Interface mutations in a minibinder against a SnoaL-like domain-containing protein

The target is a SnoaL-like domain-containing protein from Actinomycetota.

Target sequence: MPAYPREELERMVRLWLDENARCERLGDWKPLARLYTEDATYGWNTGPGEDFMTVGREEIRDIALGVEMRGLEGWSYPYQRVLIDEEQGEVIGLWKQVADAKRPDGTPYQVAGIGGSWFRYGGDLMWSWQRDFFDFGNAAHLFLEMIKADVLSPGMKKRMEVAASGEPQPGHYRRGTAPVELW

Starting minibinder sequence: SGEHERKLKEVYKLFAERKPKTGQEKREALIARVYNAMIAQMYPWLDEESRKAVEENLDELAKMLKEGKPLEEVLETVKNFYDELMEKQRKR

Folding the sequences together gives this model.
Amino acid sequence: MPAYPREELERMVRLWLDENARCERLGDWKPLARLYTEDATYGWNTGPGEDFMTVGREEIRDIALGVEMRGLEGWSYPYQRVLIDEEQGEVIGLWKQVADAKRPDGTPYQVAGIGGSWFRYGGDLMWSWQRDFFDFGNAAHLFLEMIKADVLSPGMKKRMEVAASGEPQPGHYRRGTAPVELW
Amino acid sequence: SGEHERKLKEVYKLFAERKPKTGQEKREALIARVYNAMIAQMYPWLDEESRKAVEENLDELAKMLKEGKPLEEVLETVKNFYDELMEKQRKR
Repeated sequence: MPAYPREELERMVRLWLDENARCERLGDWKPLARLYTEDATYGWNTGPGEDFMTVGREEIRDIALGVEMRGLEGWSYPYQRVLIDEEQGEVIGLWKQVADAKRPDGTPYQVAGIGGSWFRYGGDLMWSWQRDFFDFGNAAHLFLEMIKADVLSPGMKKRMEVAASGEPQPGHYRRGTAPVELW
Repeated sequence: SGEHERKLKEVYKLFAERKPKTGQEKREALIARVYNAMIAQMYPWLDEESRKAVEENLDELAKMLKEGKPLEEVLETVKNFYDELMEKQRKR
């Protein structure tokens, strides 16, 4: 038997989409943290050699939704499709990654293809588990294009410089060394 | 491998020590580092021959950076290596 009614999952999805859109308009995603359980985990692969992981609501707020989002002000992640597995209490949202700049022909810079978030519902209108997935090579090629066109914001330039520094960053682990398994 | 990780850290340090003066040099340095990051993230999935080639490319980049080679040349080296690596992967 499903642990939660489909109607409750649908309400969670509506709440999430509304709050996510609001945070995108603010350029501040930390308010989404209240939609995660106290012990939730949220992570993704940044490629075959590196895992990203945050454990607990505070790390999710301060690292995944905080430090890790620096430079992404003005970017958007328009959801293309949301799939609900009421039997398992899970949700998959598929989204595009759209940058804060446009090409000369008026089309936006955006990551080729589609990415997504996989959620497990934890009750009380909160996620207990989230893993994002996306094509990191497509993202890297977009950044190469934007660097060549000189359209990166000052914040994104700093983000790229930090990422390319080789210095430890919060939540970043060599693959297989995160405190919680990614998959 | 520990040897790959050591070489990669050395290259990262050498890039961080470089102080580009012009907007063009800054872009060249950033692009070269993105190529290097893409190659480094491919490394665990490559065959043994290709992994050795990545390590040799890191040696060449470190040498060029230590010698003060223009960032345009460093970029061209890593870009050409990346293109060759990708071409080899397509044939597999």

However plausible they seem, the structures and binding effects described here are computed predictions, not measurements.

(1) The binder mutation I31F, in helix 2, gives weaker predicted binding than the starting design. The original isoleucine rests against target residues L144 and I147, but the phenylalanine mutant cannot be placed reliably on the target, so its contacts are unknown. One possible reading is that a rigid aromatic ring is hard to accommodate here, even beside hydrophobic partners. The starting design remains the running best.

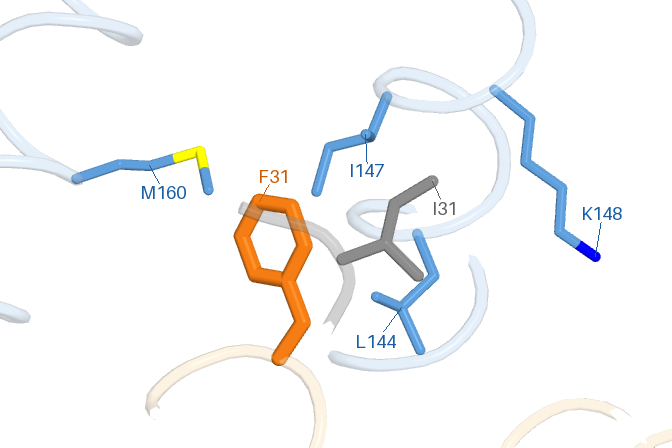
The I31F site with target residues L144, I147, K148 and M160, showing the old side chain in gray, the new one in orange and the target residues in blue. Each close-up shows one of several predicted models, with close polar atoms joined by dashes; some don't hold up in repeat predictions, and the text doesn't count them.

(2) The double mutant K26E/Q41N, altered at two points along helix 2, scores above the running best. Binder K26 has no lasting partner, whereas E26 lies near target E161, a pairing of like charges that would ordinarily be unfavorable. At position 41, the shorter amide keeps its contact with target F136 and lets go of P48. Neither change obviously explains the gain, and neither can be credited separately. Both mutations are carried forward.

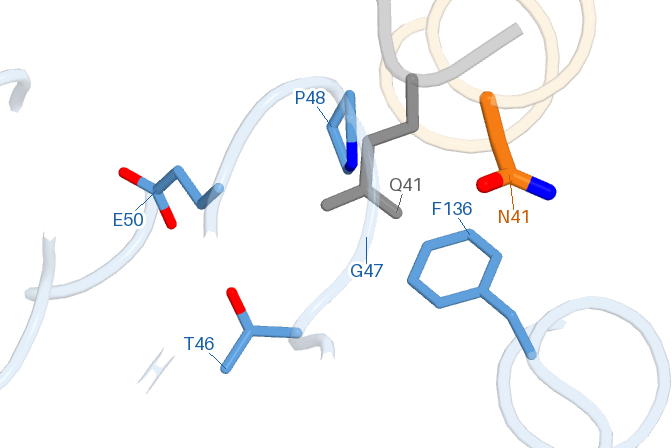
The Q41N mutation with target residues T46, G47, P48, E50 and F136.

(3) N41L is predicted to destabilize the complex relative to the running best. Leucine meets target F136 just as asparagine does, so the contacts alone do not account for the decline. The two side chains are similar in shape, but leucine has no amide with which to form hydrogen bonds, which suggests that polarity is useful at this site. The binder keeps N41.

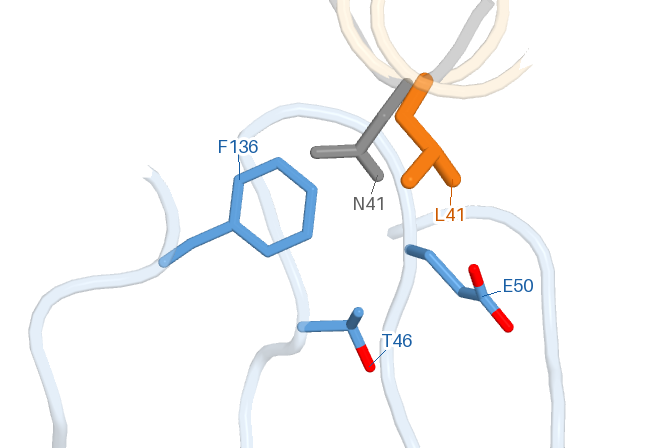
N41L beside target T46, E50 and F136, with the earlier binder superimposed on the new pose.

(4) With I31S, predicted binding is stronger. In the running best, the isoleucine lies against target L144, I147 and K148, while the small, polar serine only grazes L144 and I147. Elsewhere, binder Y12 in helix 1 gains a contact with target A164. Removing a stiff, β-branched side chain may let the binder settle more comfortably as a whole, outweighing the hydrophobic contact given up locally. This mutant becomes the running best.

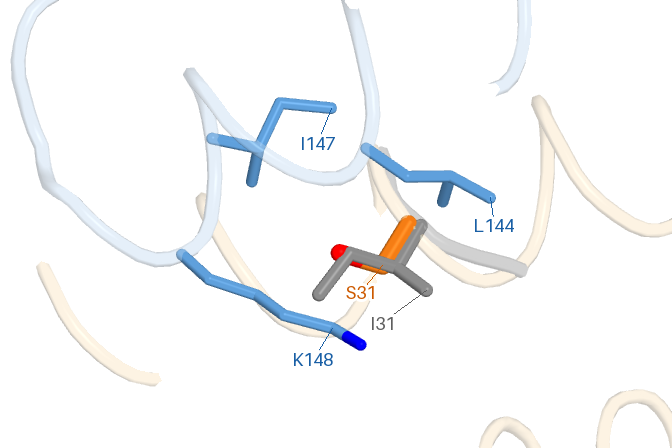
Close-up of I31S and target residues L144, I147 and K148.

(5) Y12F, which removes a hydroxyl group from helix 1, leaves predicted binding essentially unchanged. The ring still touches target A164 and now reaches G166 as well, while binder R33 loses its hydrogen bond to the backbone of target A164. These shifts may offset one another or may simply matter little. The hydroxyl appears dispensable, but its removal brings no advantage and Y12 stays.

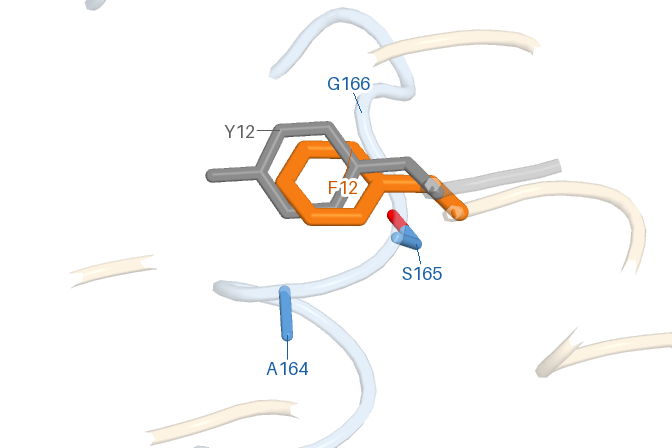
Y12F shown with target residues A164, S165 and G166.

(6) The helix 3 mutant R51K scores level with the running best. Neither arginine nor lysine makes a persistent contact with the target, and the exchange preserves the positive charge, so a neutral result is unsurprising. The mutation is not retained.

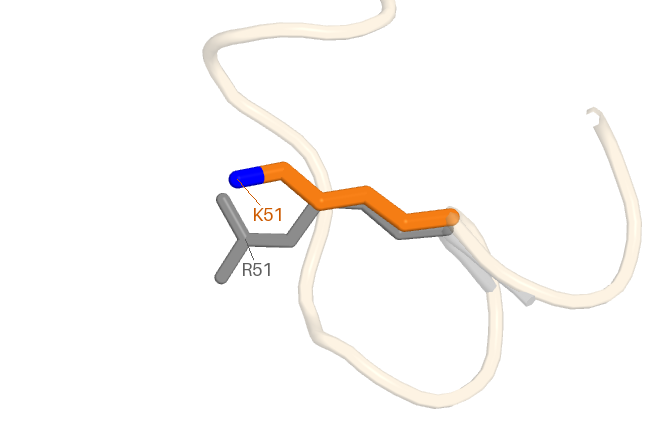
The R51K site, where no target residue lies near enough to be drawn.

(7) W45V, in the loop after helix 2, makes a far better predicted binder. Although the tryptophan touches target P48 in the starting design, it has no stable contact in the running best, and valine restores the contact with that proline. Further afield, binder L30 reaches target E161, binder A37 meets target A164, and binder N41 forms a hydrogen bond to the backbone of target T46. Target A164 meanwhile loses its contact with binder Y12 and its hydrogen bond with binder R33. A compact aliphatic group probably fits the proline ring better than a bulky indole does, allowing helix 2 to reseat. W45V joins the running best.

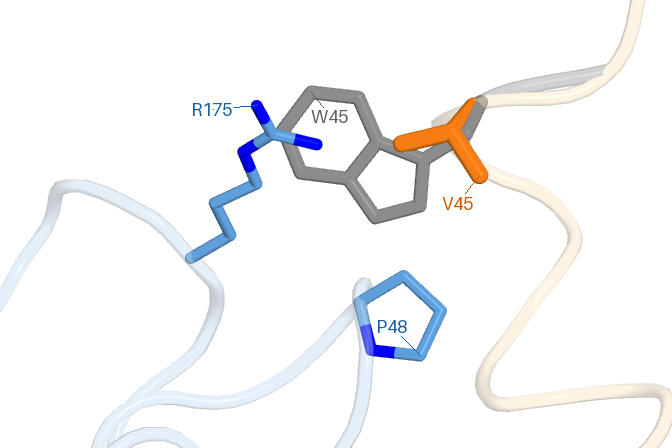
W45V with target P48 and R175, the earlier binder being overlaid on the new pose.

(8) Y12R has no appreciable effect on the predicted stability of the complex. The tyrosine now lies along target loop residues S165 and G166, and arginine takes up the same contacts, although binder A37 parts from target A164. This stretch of the target seems to accept a long, charged side chain as readily as an aromatic one. The running best is unchanged.

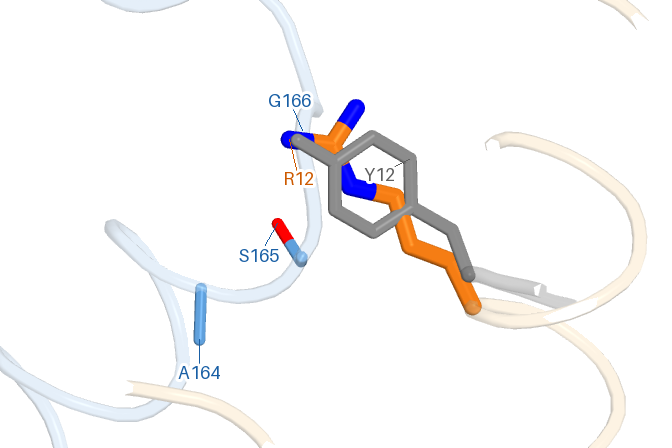
Y12R alongside target residues A164, S165 and G166.

(9) Predicted binding is neither stronger nor weaker for Y35L/P44Y. In helix 2, leucine takes over the tyrosine's contact with target L144, suggesting that a nonaromatic hydrophobic group can serve there. In the binder's loop, P44 touches target G49, whereas Y44 finds no consistent partner. Because the mutations come together, a gain from one could conceal a loss from the other. Neither is carried forward.

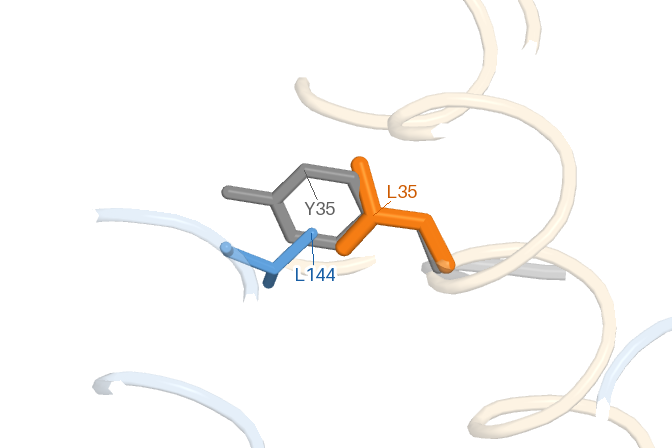
The Y35L mutation and target residue L144.

(10) A29L, in helix 2, scores about the same as the running best. Position 29 adjoins the binder's interface residue L30, yet neither alanine nor leucine engages the target. Successive side chains of a helix point in different directions, so the added hydrophobic bulk probably has no target surface to cover. Alanine is kept.

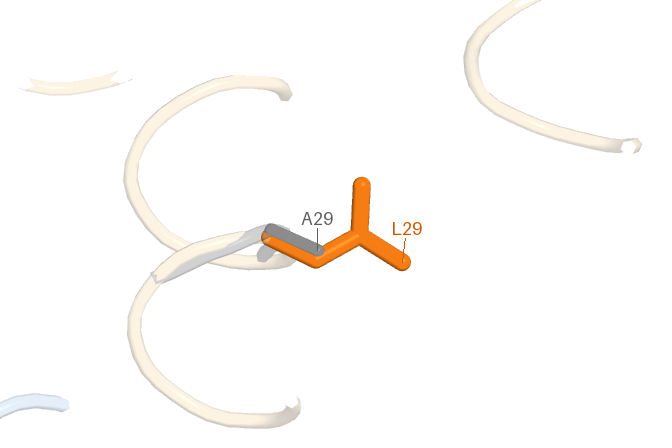
The A29L site, with no target residue close enough to appear.

(11) L30M/M38R, with both mutations in helix 2, is predicted to destabilize the complex severely. Binder L30 spans target I147, M160 and E161; methionine keeps I147 but exchanges the other partners for K157. At position 38, arginine stays against target A140, placing a charged residue beside a small nonpolar one. Poorer packing at position 30 and the cost of partly burying a charge at position 38 are both credible causes, and this mutant cannot distinguish them. The pair is discarded.

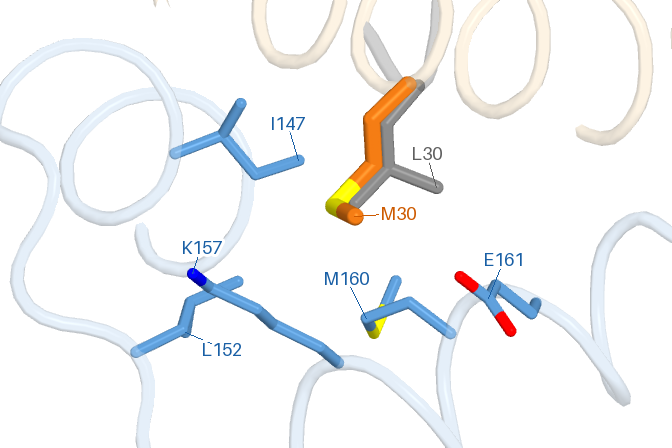
L30M among target residues I147, L152, K157, M160 and E161.

(12) M42I/V45I is a predicted binder on a par with the running best. Near the end of helix 2, binder M42 only brushes target P48, and isoleucine makes fuller contact with it. Binder I45 touches the same proline as V45 does, and binder M38 gains a contact with target L144. The extra packing brings no evident benefit, perhaps because valine already covers the proline adequately. M42 and V45 remain.

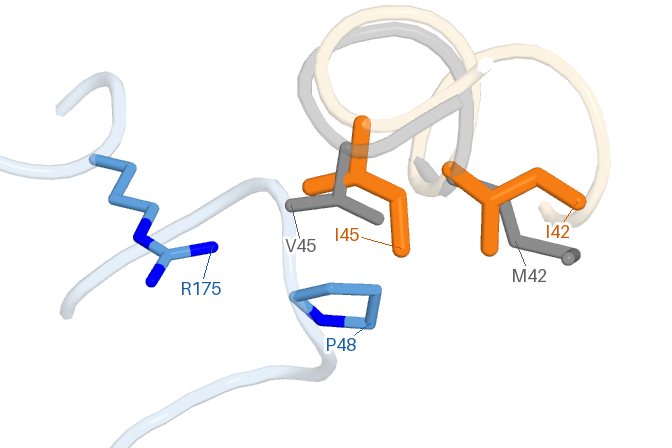
V45I and M42I with target residues P48 and R175.

(13) For L30V, predicted binding is much weaker. Valine still touches target I147 but falls short of M160 and E161. Target A164 also trades its contact with binder A37 for one with binder Y12, hinting at a shift in the pose. Here the loss can be assigned to position 30 alone. The methionine in L30M/M38R gives up the same target residues, so leucine's combination of reach and branching probably matters more than hydrophobicity as such. L30 is retained.

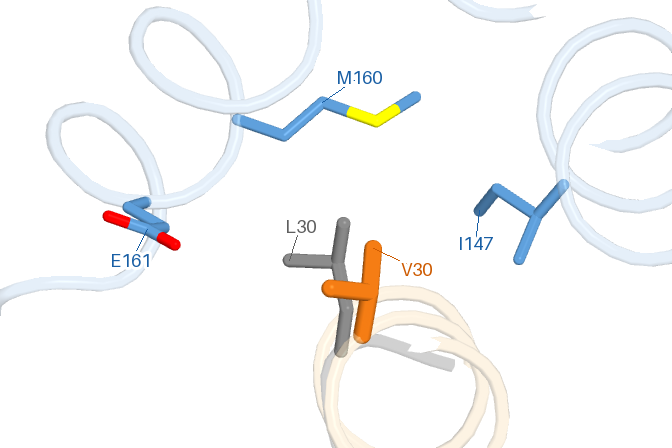
Close-up of L30V with target I147, M160 and E161.

(14) S31M leaves the predicted stability of the complex about where it is. Serine makes only glancing contact with target L144 and I147, whereas methionine lies against both and against K148, much as isoleucine does. Size alone therefore seems an unlikely reason for the poorer results with isoleucine and phenylalanine. A flexible, unbranched chain may adapt where stiffer ones cannot, although those residues are assessed in earlier versions of the binder. Serine stays in the running best.

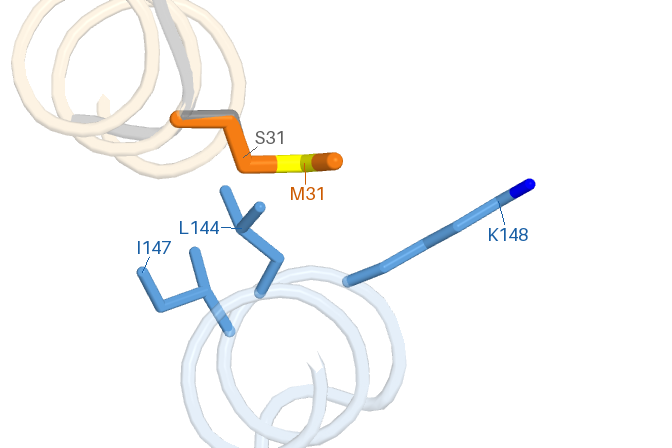
S31M next to target residues L144, I147 and K148.

(15) M38V scores neither above nor below the running best. The methionine contacts target A140, and the shorter valine contacts target F136 instead. One nonpolar contact apparently substitutes for another, making this position more forgiving of valine than position 30. The mutation is not adopted.

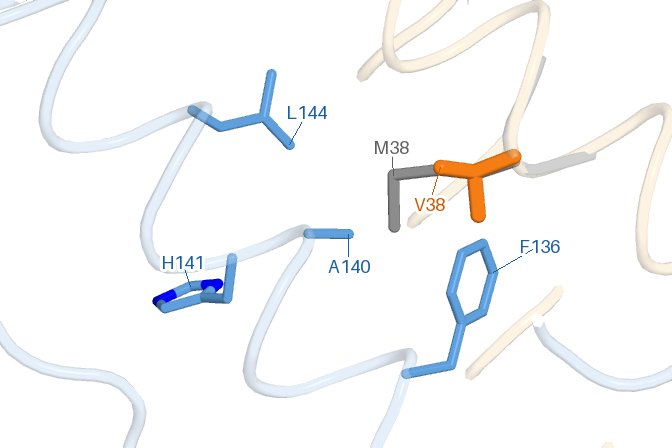
M38V with target residues F136, A140, H141 and L144.

(16) The combination Y12R/S31M gives predicted binding comparable to that of the running best. Arginine preserves the tyrosine's contacts with target S165 and G166, and methionine replaces the serine's light touch with fuller contact along target L144, I147 and K148. Binder M38 picks up target L144, while binder A37 loses target A164. Mutations that are neutral separately thus remain neutral together, and neither is kept.

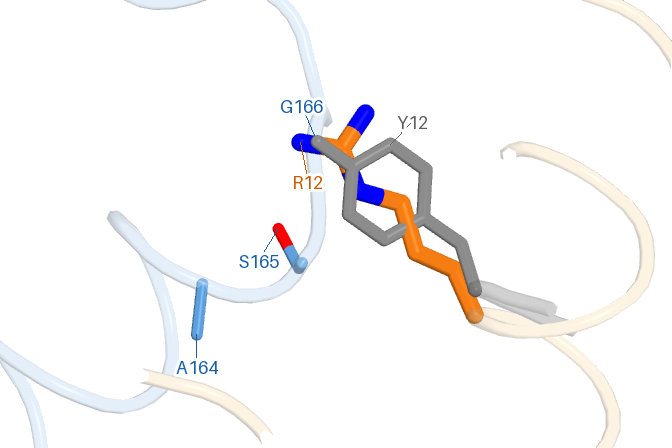
The Y12R site of the double mutant, with target A164, S165 and G166.

The best design overall is K26E/I31S/Q41N/W45V, a far better predicted binder than the starting design, and its interface is modelled with confidence.

Final sequence: SGEHERKLKEVYKLFAERKPKTGQEEREALSARVYNAMIANMYPVLDEESRKAVEENLDELAKMLKEGKPLEEVLETVKNFYDELMEKQRKR

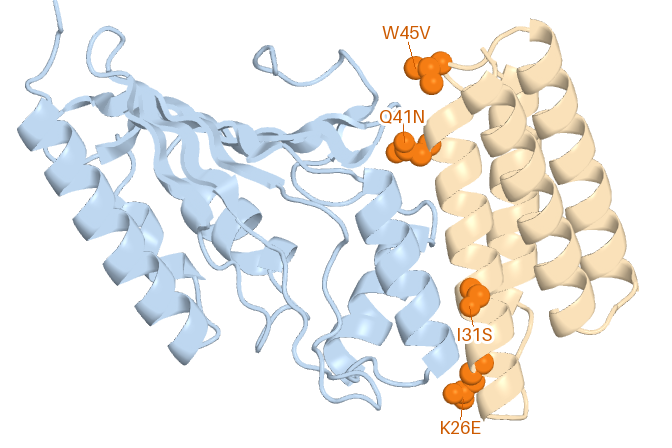
The whole final complex, with the target in pale blue, the binder in pale orange and the side chains that differ from the start as orange spheres.

The predictions favor a binder that lays a largely hydrophobic face of helix 2 across the target's helices. The clearest preference is for leucine at binder position 30, where it reaches target I147, M160 and E161. Along the same helix, binder V34 and Y35 cover target L144, binder A37 meets target A164, and binder M38 meets target A140, with valine an acceptable alternative at position 38. The final model also has salt bridges from binder E5 to target R174 and from binder R27 to target D150, and a hydrogen bond from binder Y82 to target H141, although no mutant tests these directly.

Against the target segment from T46 to G49, the predictions favor a short polar side chain together with a compact hydrophobic one. Asparagine at binder position 41 forms hydrogen bonds to the backbone of target T46 and G49, and valine at binder position 45 rests on target P48, with isoleucine also tolerated when it accompanies M42I. Elsewhere on the binder, position 31 does best with a small or flexible residue, serine or methionine, while position 12 accepts tyrosine, phenylalanine or arginine.

The binder residues to avoid, by these predictions, are valine at position 30, the L30M/M38R pair, tryptophan at position 45, leucine at position 41, and isoleucine or phenylalanine at position 31. Additional hydrophobic contact does not by itself strengthen predicted binding to this target, which appears to depend more on side chains whose shape lets helix 2 and the following loop sit against it together.